# Mutating a nanobody against the heme-degrading monooxygenase HmoA

The target was HmoA from Actinomycetes.

Target sequence: MTVFVTVAAKVKPGSGPGFEEAFAKVSATVKGTPGHVSDRLLRDGSDADRFVLLGTWESEEKFRAWEDAPVHREMTVPFREFWAGPVERTIYHLAVDGADAPGAGR

Starting nanobody, numbered sequentially along the chain: QVQLVESGGGLVQPGGSLRLSCVDSRSTLDAYTVNWYRQAPGKERELVAALTPSGKTKYADSVKGRFTISRDNAKNTVYLQMRDLKPEDTAVYYCNLISRWNPGYDPWGQGTQVTVSS

Co-folded model of the target and the binder:
């Protein structure tokens, strides 16, 4: 079952552009990982130093296999210098797709 | 801020059992490697047990077969079940979280005292 994964964190003040470059590097290396579908980096509209990495995976099992693998540590090294606090990871399962909801009528 | 709260310690006789709990009200614990450490007076802090996000475990040789680490995701709680306790298990026990995404940033709790005395 497709899952949406968020990784939310604050980065060091003024380091947003560098973090965006780091994301591009990590995203490039994650491409092709079994189960990886896509990822995006979101900047908080009210806090330029706060970001959310939004990933889509074919299943929770495939995401957790990657997250717990030794290679995950190597792939995510580019992020390490940027974190300014706790990093929160959350796995979401699709409950309702608004396009498919009852009464959506399109 | 991350706030780790350990609980479940106490005074117990040799051969007894205790179950320690580690809760973080602000984070999903399944995203972390959860470690239990202990520190006896005058000694260095030592790793006792670890549980990875995928459920893999590691134990210190001195506690293998007696201690079990587990996680209850519904309660967002990690447990250290301690059985056949010995006087040398007397220590302050701490849980510690290591993020797969920012290793080494996570703070330590204040710990819970376990005293094994005849």

All structures and outcomes here came from computational prediction, not laboratory measurement.

## Round 1

The binder received three mutations: Thr28 to Asn in CDR1, Thr52 to Lys in CDR2 and Asn102 to Asp in CDR3. The threonines had only grazed target Arg89 and Asp68, respectively. Asn102 had rested against target Trp83 and Val87 and hydrogen-bonded to the Gly85 backbone.

The variant ranked better and became the parent. Asn28 hydrogen-bonded to the target's Arg89 backbone, and Lys52 settled against target Asp68, plausibly helped by their opposite charges. Asp102 kept the packing but lost the hydrogen bond. No single mutation could be credited.

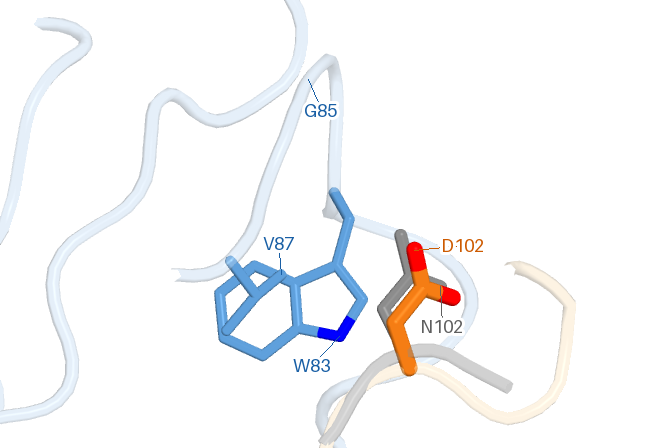
Asn102 to Asp near target Trp83, Gly85 and Val87, with the old side chain gray, the new one orange and target residues blue. The close-ups each come from a single predicted structure, whose polar contacts are dashed; some don't hold up in repeat predictions, and the text doesn't count them.

## Round 2

Binder Asp30 was mutated to Ala and Arg100 to Gln. Asp30 had formed salt bridges with target Arg64 and Arg89. Arg100 had lain against target Glu67 and Asp68, hydrogen-bonding to the backbone of Glu67 and Ala69.

Predicted affinity was far lower, and the binder could not be placed reliably. Removing two charged anchors at once probably cost too much.

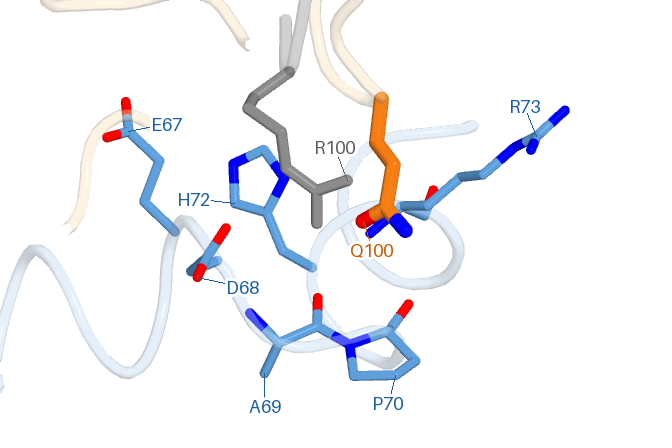
Arg100 to Gln, overlaid on the parent's pose, near target Glu67, Asp68 and Ala69.

## Round 3

The binder mutations were Asp30 to Pro and Asp102 to Ser. The first aspartate had bridged target Arg64 and Arg89, while the second had touched target Trp83 and Val87.

The pair was predicted to weaken binding. Pro30 hardly reached the arginines, although Ser102 gained a hydrogen bond to the target's Val87 backbone and binder Tyr105 added contacts nearby. The lost salt bridges may have outweighed these gains.

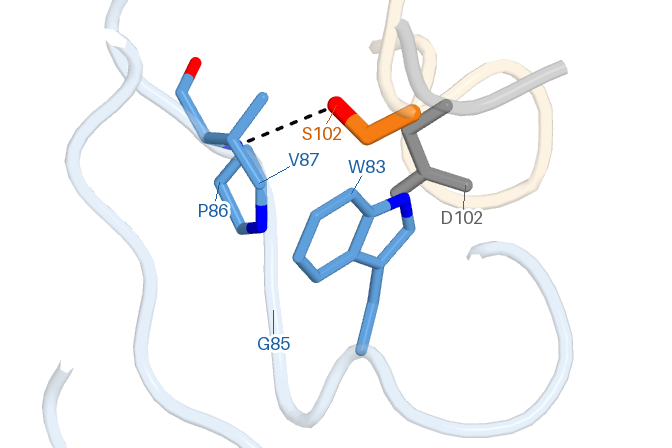
Asp102 to Ser beside target Trp83, Pro86 and Val87.

## Round 4

Binder Pro53 was changed to Thr and Ser99 to Asp. The backbone of Pro53 had hydrogen-bonded to target Arg64, and Ser99 had lacked a consistent target partner.

This combination was predicted to improve binding and became the parent. Thr53 kept the backbone bond and added a hydrogen bond to target Glu67, which proline cannot donate. Asp99 just brushed target Val87. The new bond was a plausible contributor, though neither mutation was tested alone.

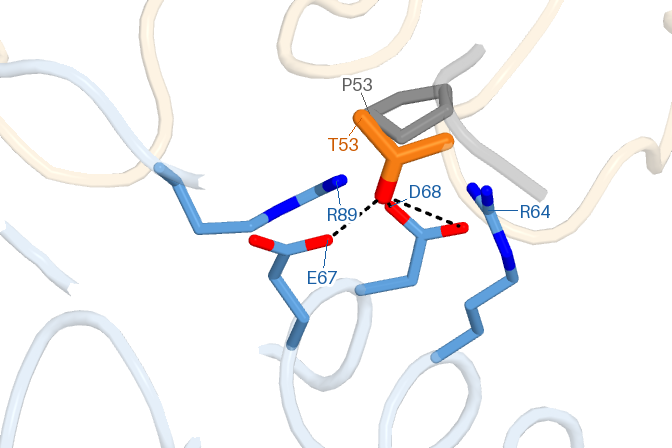
Pro53 to Thr near target Arg64, Glu67 and Asp68.

## Round 5

This round changed binder Thr33 to Lys and Thr53 to Arg. Thr33 had skimmed target Asp68, and Thr53 had hydrogen-bonded to target Arg64 and Glu67.

The variant ranked far worse. Lys33 found no stable partner. Arg53 formed a salt bridge with target Glu67, but binder Arg100 lost its hold on that residue, suggesting that the two arginines competed.

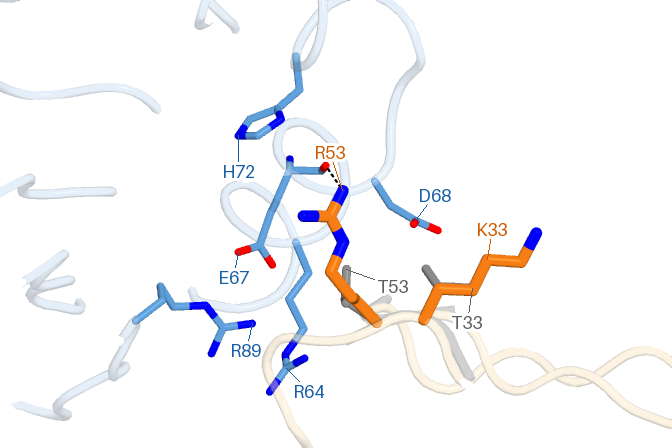
Thr53 to Arg and Thr33 to Lys near target Arg64, Glu67 and Asp68.

## Round 6

In the binder's CDR3, Arg100 went to Tyr and Asp102 to Gln. Arg100 had hydrogen-bonded to the target backbone at Glu67 and Ala69, and Asp102 had leaned on target Trp83 and Val87.

Predicted affinity was lower. Tyr100 still lay against target Glu67 and Asp68 but made neither backbone bond. That loss probably mattered more than the bond Gln102 gained to the target's Gly85 backbone.

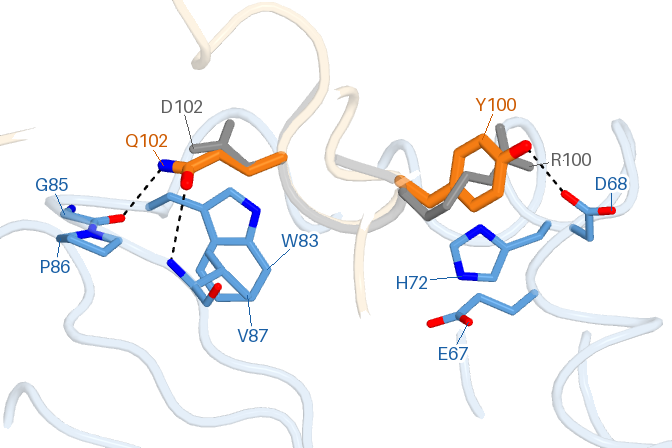
Arg100 to Tyr and Asp102 to Gln with target Glu67, Asp68, Trp83 and Gly85.

## Round 7

Binder Ser54 was mutated to Pro and Asp99 to Arg. Ser54 had touched target Arg64 and hydrogen-bonded to Asp68, whereas Asp99 had only grazed target Val87.

The mutations were predicted to be very harmful, and no dependable pose emerged. Proline removes a hydroxyl and constrains the backbone, while arginine reverses the charge at 99, so either could have been responsible.

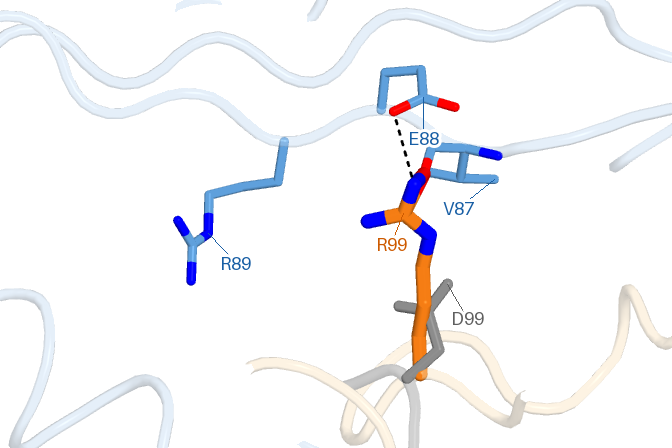
Asp99 to Arg near target Val87, Glu88 and Arg89.

## Round 8

Three aromatics entered the binder: Asp30 to Tyr, Thr53 to Tyr and Pro103 to Trp. On the target, Asp30 had engaged Arg64 and Arg89, Thr53 had bonded to Arg64 and Glu67, and Pro103 had rested on Arg80.

The design ranked far worse and docked differently. Neither tyrosine held a target contact, and Trp103 occupied the pocket previously filled by binder Trp101, lined by target Val7, Trp66, His72 and Val87. That pocket apparently attracts tryptophan, but filling it did not make up for the other changes.

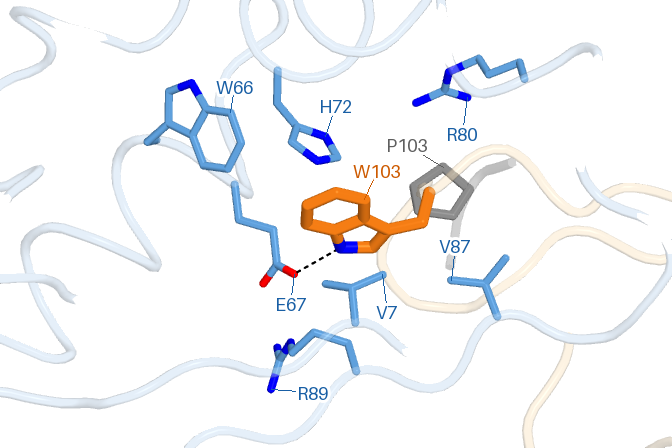
Pro103 to Trp, with the parent overlaid on the new pose, among target Val7, Trp66, His72 and Val87.

## Round 9

Binder Lys52 was returned to Thr, and Thr53 was changed to Leu. Lys52 had lain against target Asp68, and Thr53 had hydrogen-bonded to target Arg64 and Glu67.

The pair was predicted to be harmless but no improvement, so the parent stayed. Thr52 hydrogen-bonded to target Asp68, while Leu53 kept the backbone bond and packed against target Glu67 and Asp68. These contacts may have offset the lost bond to Glu67.

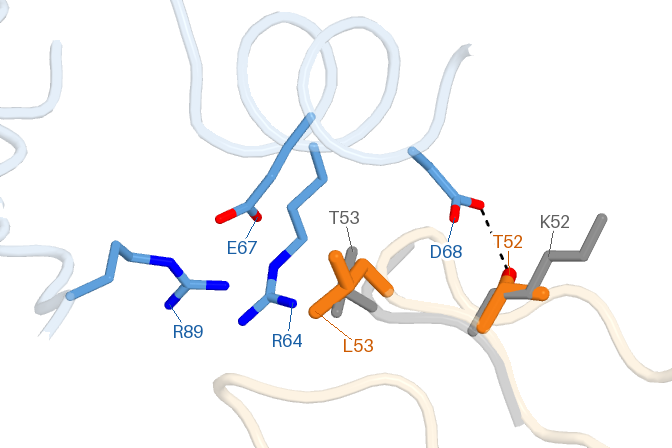
Thr53 to Leu and Lys52 to Thr beside target Arg64, Glu67 and Asp68.

## Round 10

Next came binder Thr53 to Ala and Asp102 to Asn. Thr53 had bonded to target Arg64 and Glu67, and Asp102 had sat against target Trp83 and Val87.

Binding was predicted to weaken sharply. Ala53 made only glancing contacts, whereas Asn102 packed as before. Alanine may have been too small to replace threonine's bonds with packing, though the lost charge at 102 could also have counted.

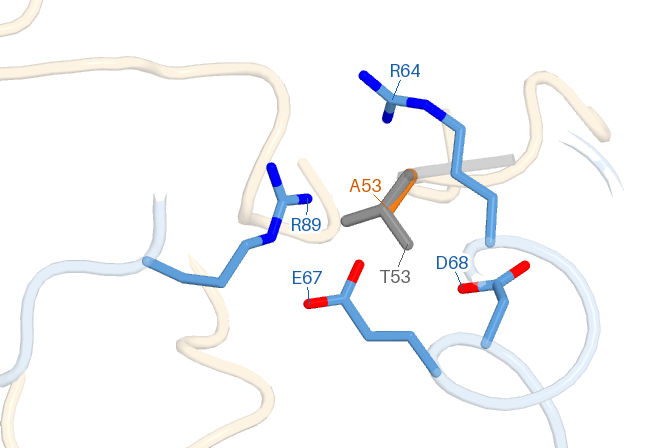
Thr53 to Ala near target Arg64, Glu67 and Asp68.

## Round 11

Binder Ser27 was mutated to Ala and Trp101 to Leu. Ser27 had made no lasting target contact. Trp101 had nestled among target Val7, Phe63, Trp66, His72, Val87 and Arg89, with a hydrogen bond to Glu67.

Predicted affinity was much lower, and the pose was uncertain. Leucine was the likelier cause, since it offers neither the broad ring of tryptophan nor its side-chain hydrogen-bond donor.

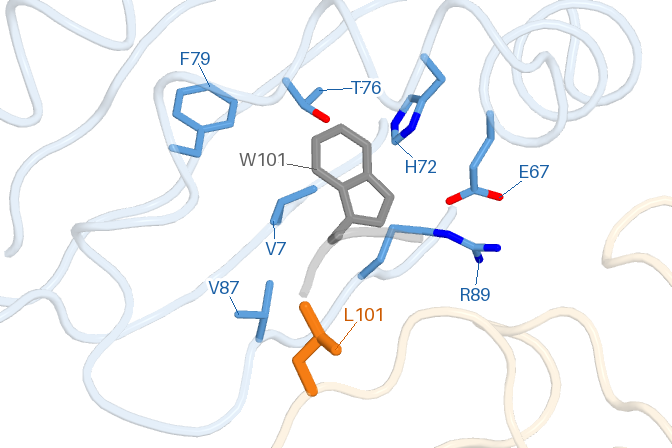
Trp101 to Leu, overlaid on the parent's pose, among target Val7, Glu67, His72 and Val87.

## Round 12

The binder's CDR3 received Ile98 to Glu and Asp106 to Ser. Neither original residue had touched the target consistently.

The pair was predicted to strengthen binding, and the variant became the parent. The new residues made no steady contact either, so contacts did not explain the gain. An effect on loop shape was one possibility.

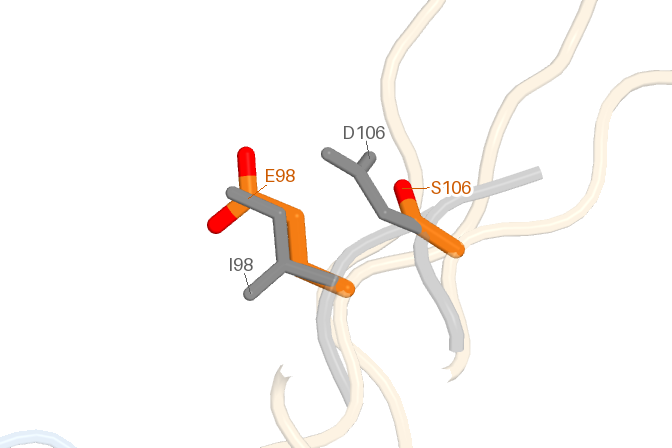
Ile98 to Glu and Asp106 to Ser, with no target residue near enough to be drawn.

## Round 13

Binder Ser54 went to Asp and Asp102 to Ser. Ser54 had hydrogen-bonded to target Asp68, and Asp102 had contacted target Trp83 and Val87.

The variant ranked far worse. Asp54 made a backbone bond to target Asp68 but put two negative charges close together, a likely source of repulsion. A new bond from Ser102 to the target's Val87 backbone did not rescue the design.

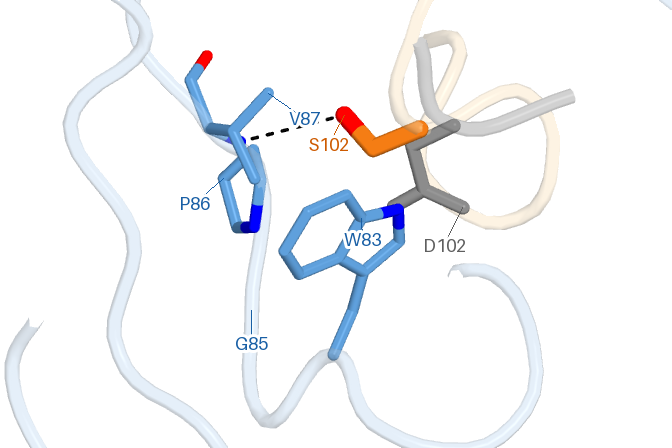
Asp102 to Ser near target Trp83, Gly85, Pro86 and Val87.

## Round 14

Binder Asp102 to Ser was now paired with Ser54 to Pro. In the parent, Asp102 had rested on target Trp83 and Val87, and Ser54 had bonded to target Asp68.

This was predicted to impair binding severely. Pro54 lost touch with the target, and neighboring Thr53 lost both hydrogen bonds. Salt bridges appeared from binder Glu98 to target Arg73 and from binder Arg100 to target Asp68, but the disruption of CDR2 seemingly dominated.

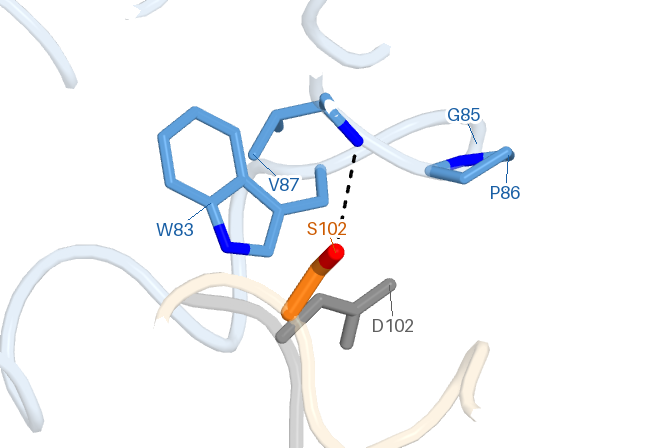
Asp102 to Ser alongside target Trp83 and Val87.

## Round 15

Two conservative binder mutations followed, Thr53 to Ser and Asp102 to Glu. Thr53 had hydrogen-bonded to target Arg64 and Glu67, while Asp102 had packed against target Trp83 and Val87.

Predicted affinity was far lower. Ser53 kept both bonds and added one to target Asp68, but Glu102 lost contact with target Trp83. The longer acid may have fitted poorly, although the contacts hardly explained so large a drop.

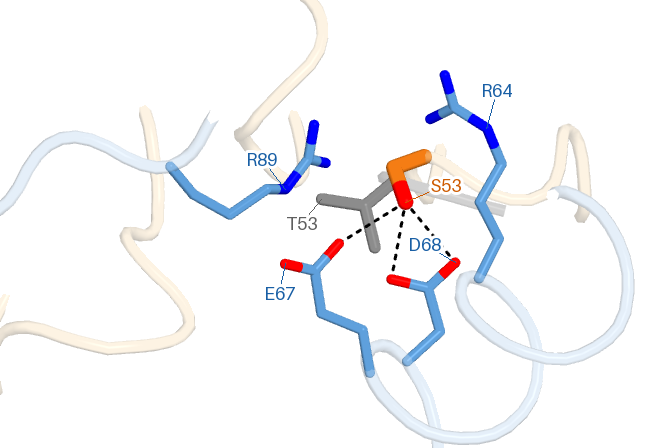
Thr53 to Ser with target Arg64, Glu67 and Asp68.

## Round 16

The binder took Ser54 to Leu, Trp101 to Tyr and Asp102 to Tyr. Ser54 had bonded to target Asp68, Trp101 had filled the target's pocket, and Asp102 had touched target Trp83 and Val87.

The design ranked far worse, with no trustworthy placement. A smaller ring in the pocket, the lost hydroxyl at 54 and added bulk at 102 could each have contributed.

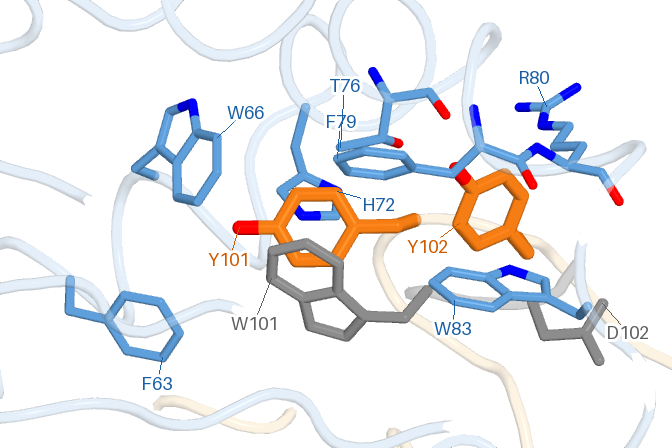
Trp101 to Tyr and Asp102 to Tyr, overlaid on the parent's pose, among target Phe63, Trp66, Phe79 and Trp83.

## Round 17

Binder Ala31 was changed to Leu, Lys52 to Ile and Ser54 to Gly. Ala31 had sat against target Arg89, and the other two had contacted target Asp68.

The set was predicted to be very harmful. Ile52 kept its packing, but Leu31 and Gly54 only brushed their partners. Binder Thr53 also lost its bond to target Glu67, and binder Trp101 its contact with target Phe63, suggesting a broadly loosened fit.

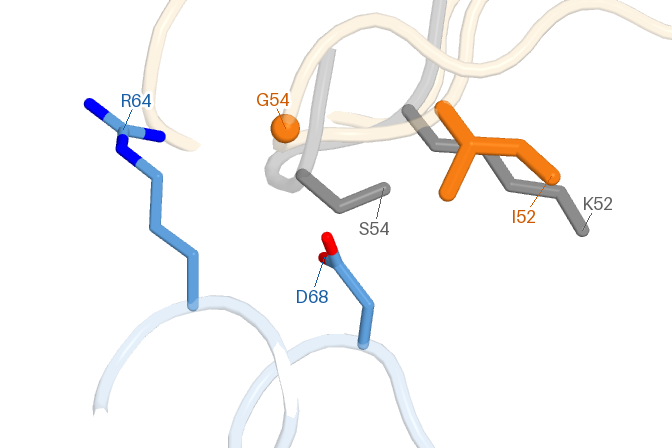
Ser54 to Gly and Lys52 to Ile near target Arg64 and Asp68.

## Round 18

Binder Ala31 was mutated to Asp and Thr53 to His. Ala31 had touched target Arg89, and Thr53 had bonded to target Arg64 and Glu67.

Binding was predicted to weaken greatly. Asp31 formed a salt bridge with target Arg89 and His53 hydrogen-bonded to target Arg64, but binder Asp30 lost its bridges to both. The new contacts apparently displaced more valuable ones.

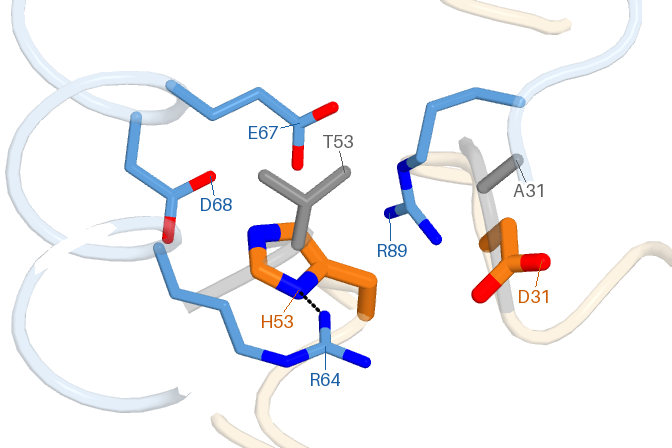
Thr53 to His and Ala31 to Asp near target Arg64, Glu67 and Arg89.

## The final design

The best design came from round 12 and ranked far better than the start, with a confidently predicted interface. It carried Thr28 to Asn, Thr52 to Lys, Pro53 to Thr, Ile98 to Glu, Ser99 to Asp, Asn102 to Asp and Asp106 to Ser.

Final sequence: QVQLVESGGGLVQPGGSLRLSCVDSRSNLDAYTVNWYRQAPGKERELVAALKTSGKTKYADSVKGRFTISRDNAKNTVYLQMRDLKPEDTAVYYCNLEDRWDPGYSPWGQGTQVTVSS

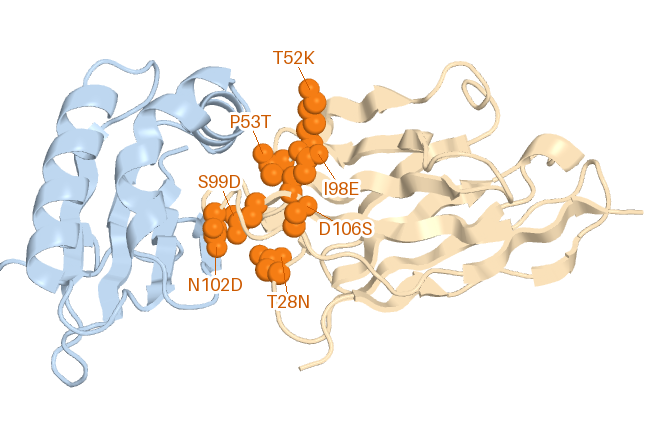
The final complex, with the target pale blue, the binder pale orange and side chains that differ from the start as orange spheres.

## What HmoA wants from a binder

Because mutations always came in groups, preferences at single positions remain inferences. The predictions favored three binder anchors: tryptophan at 101 in the largely hydrophobic pocket, aspartate at 30 bridging target Arg64 and Arg89, and arginine at 100 bonding to the target backbone at Glu67 and Ala69.

In the binder's CDR2, they favored serine at 54 as a small, neutral hydrogen-bonding partner for target Asp68. Lys52 with Thr53 suited the same acidic patch, and Thr52 with Leu53 did about as well. Binder Ala31 and Pro103 supplied compact packing against target Arg89 and Arg80. Aspartate was preferred at 102, beside target Trp83 and Val87, since every variant that replaced it ranked worse.

The predictions argued against shrinking binder Trp101, placing an acid or proline at 54, introducing several bulky aromatics together, and adding side chains that take a target partner away from an existing anchor.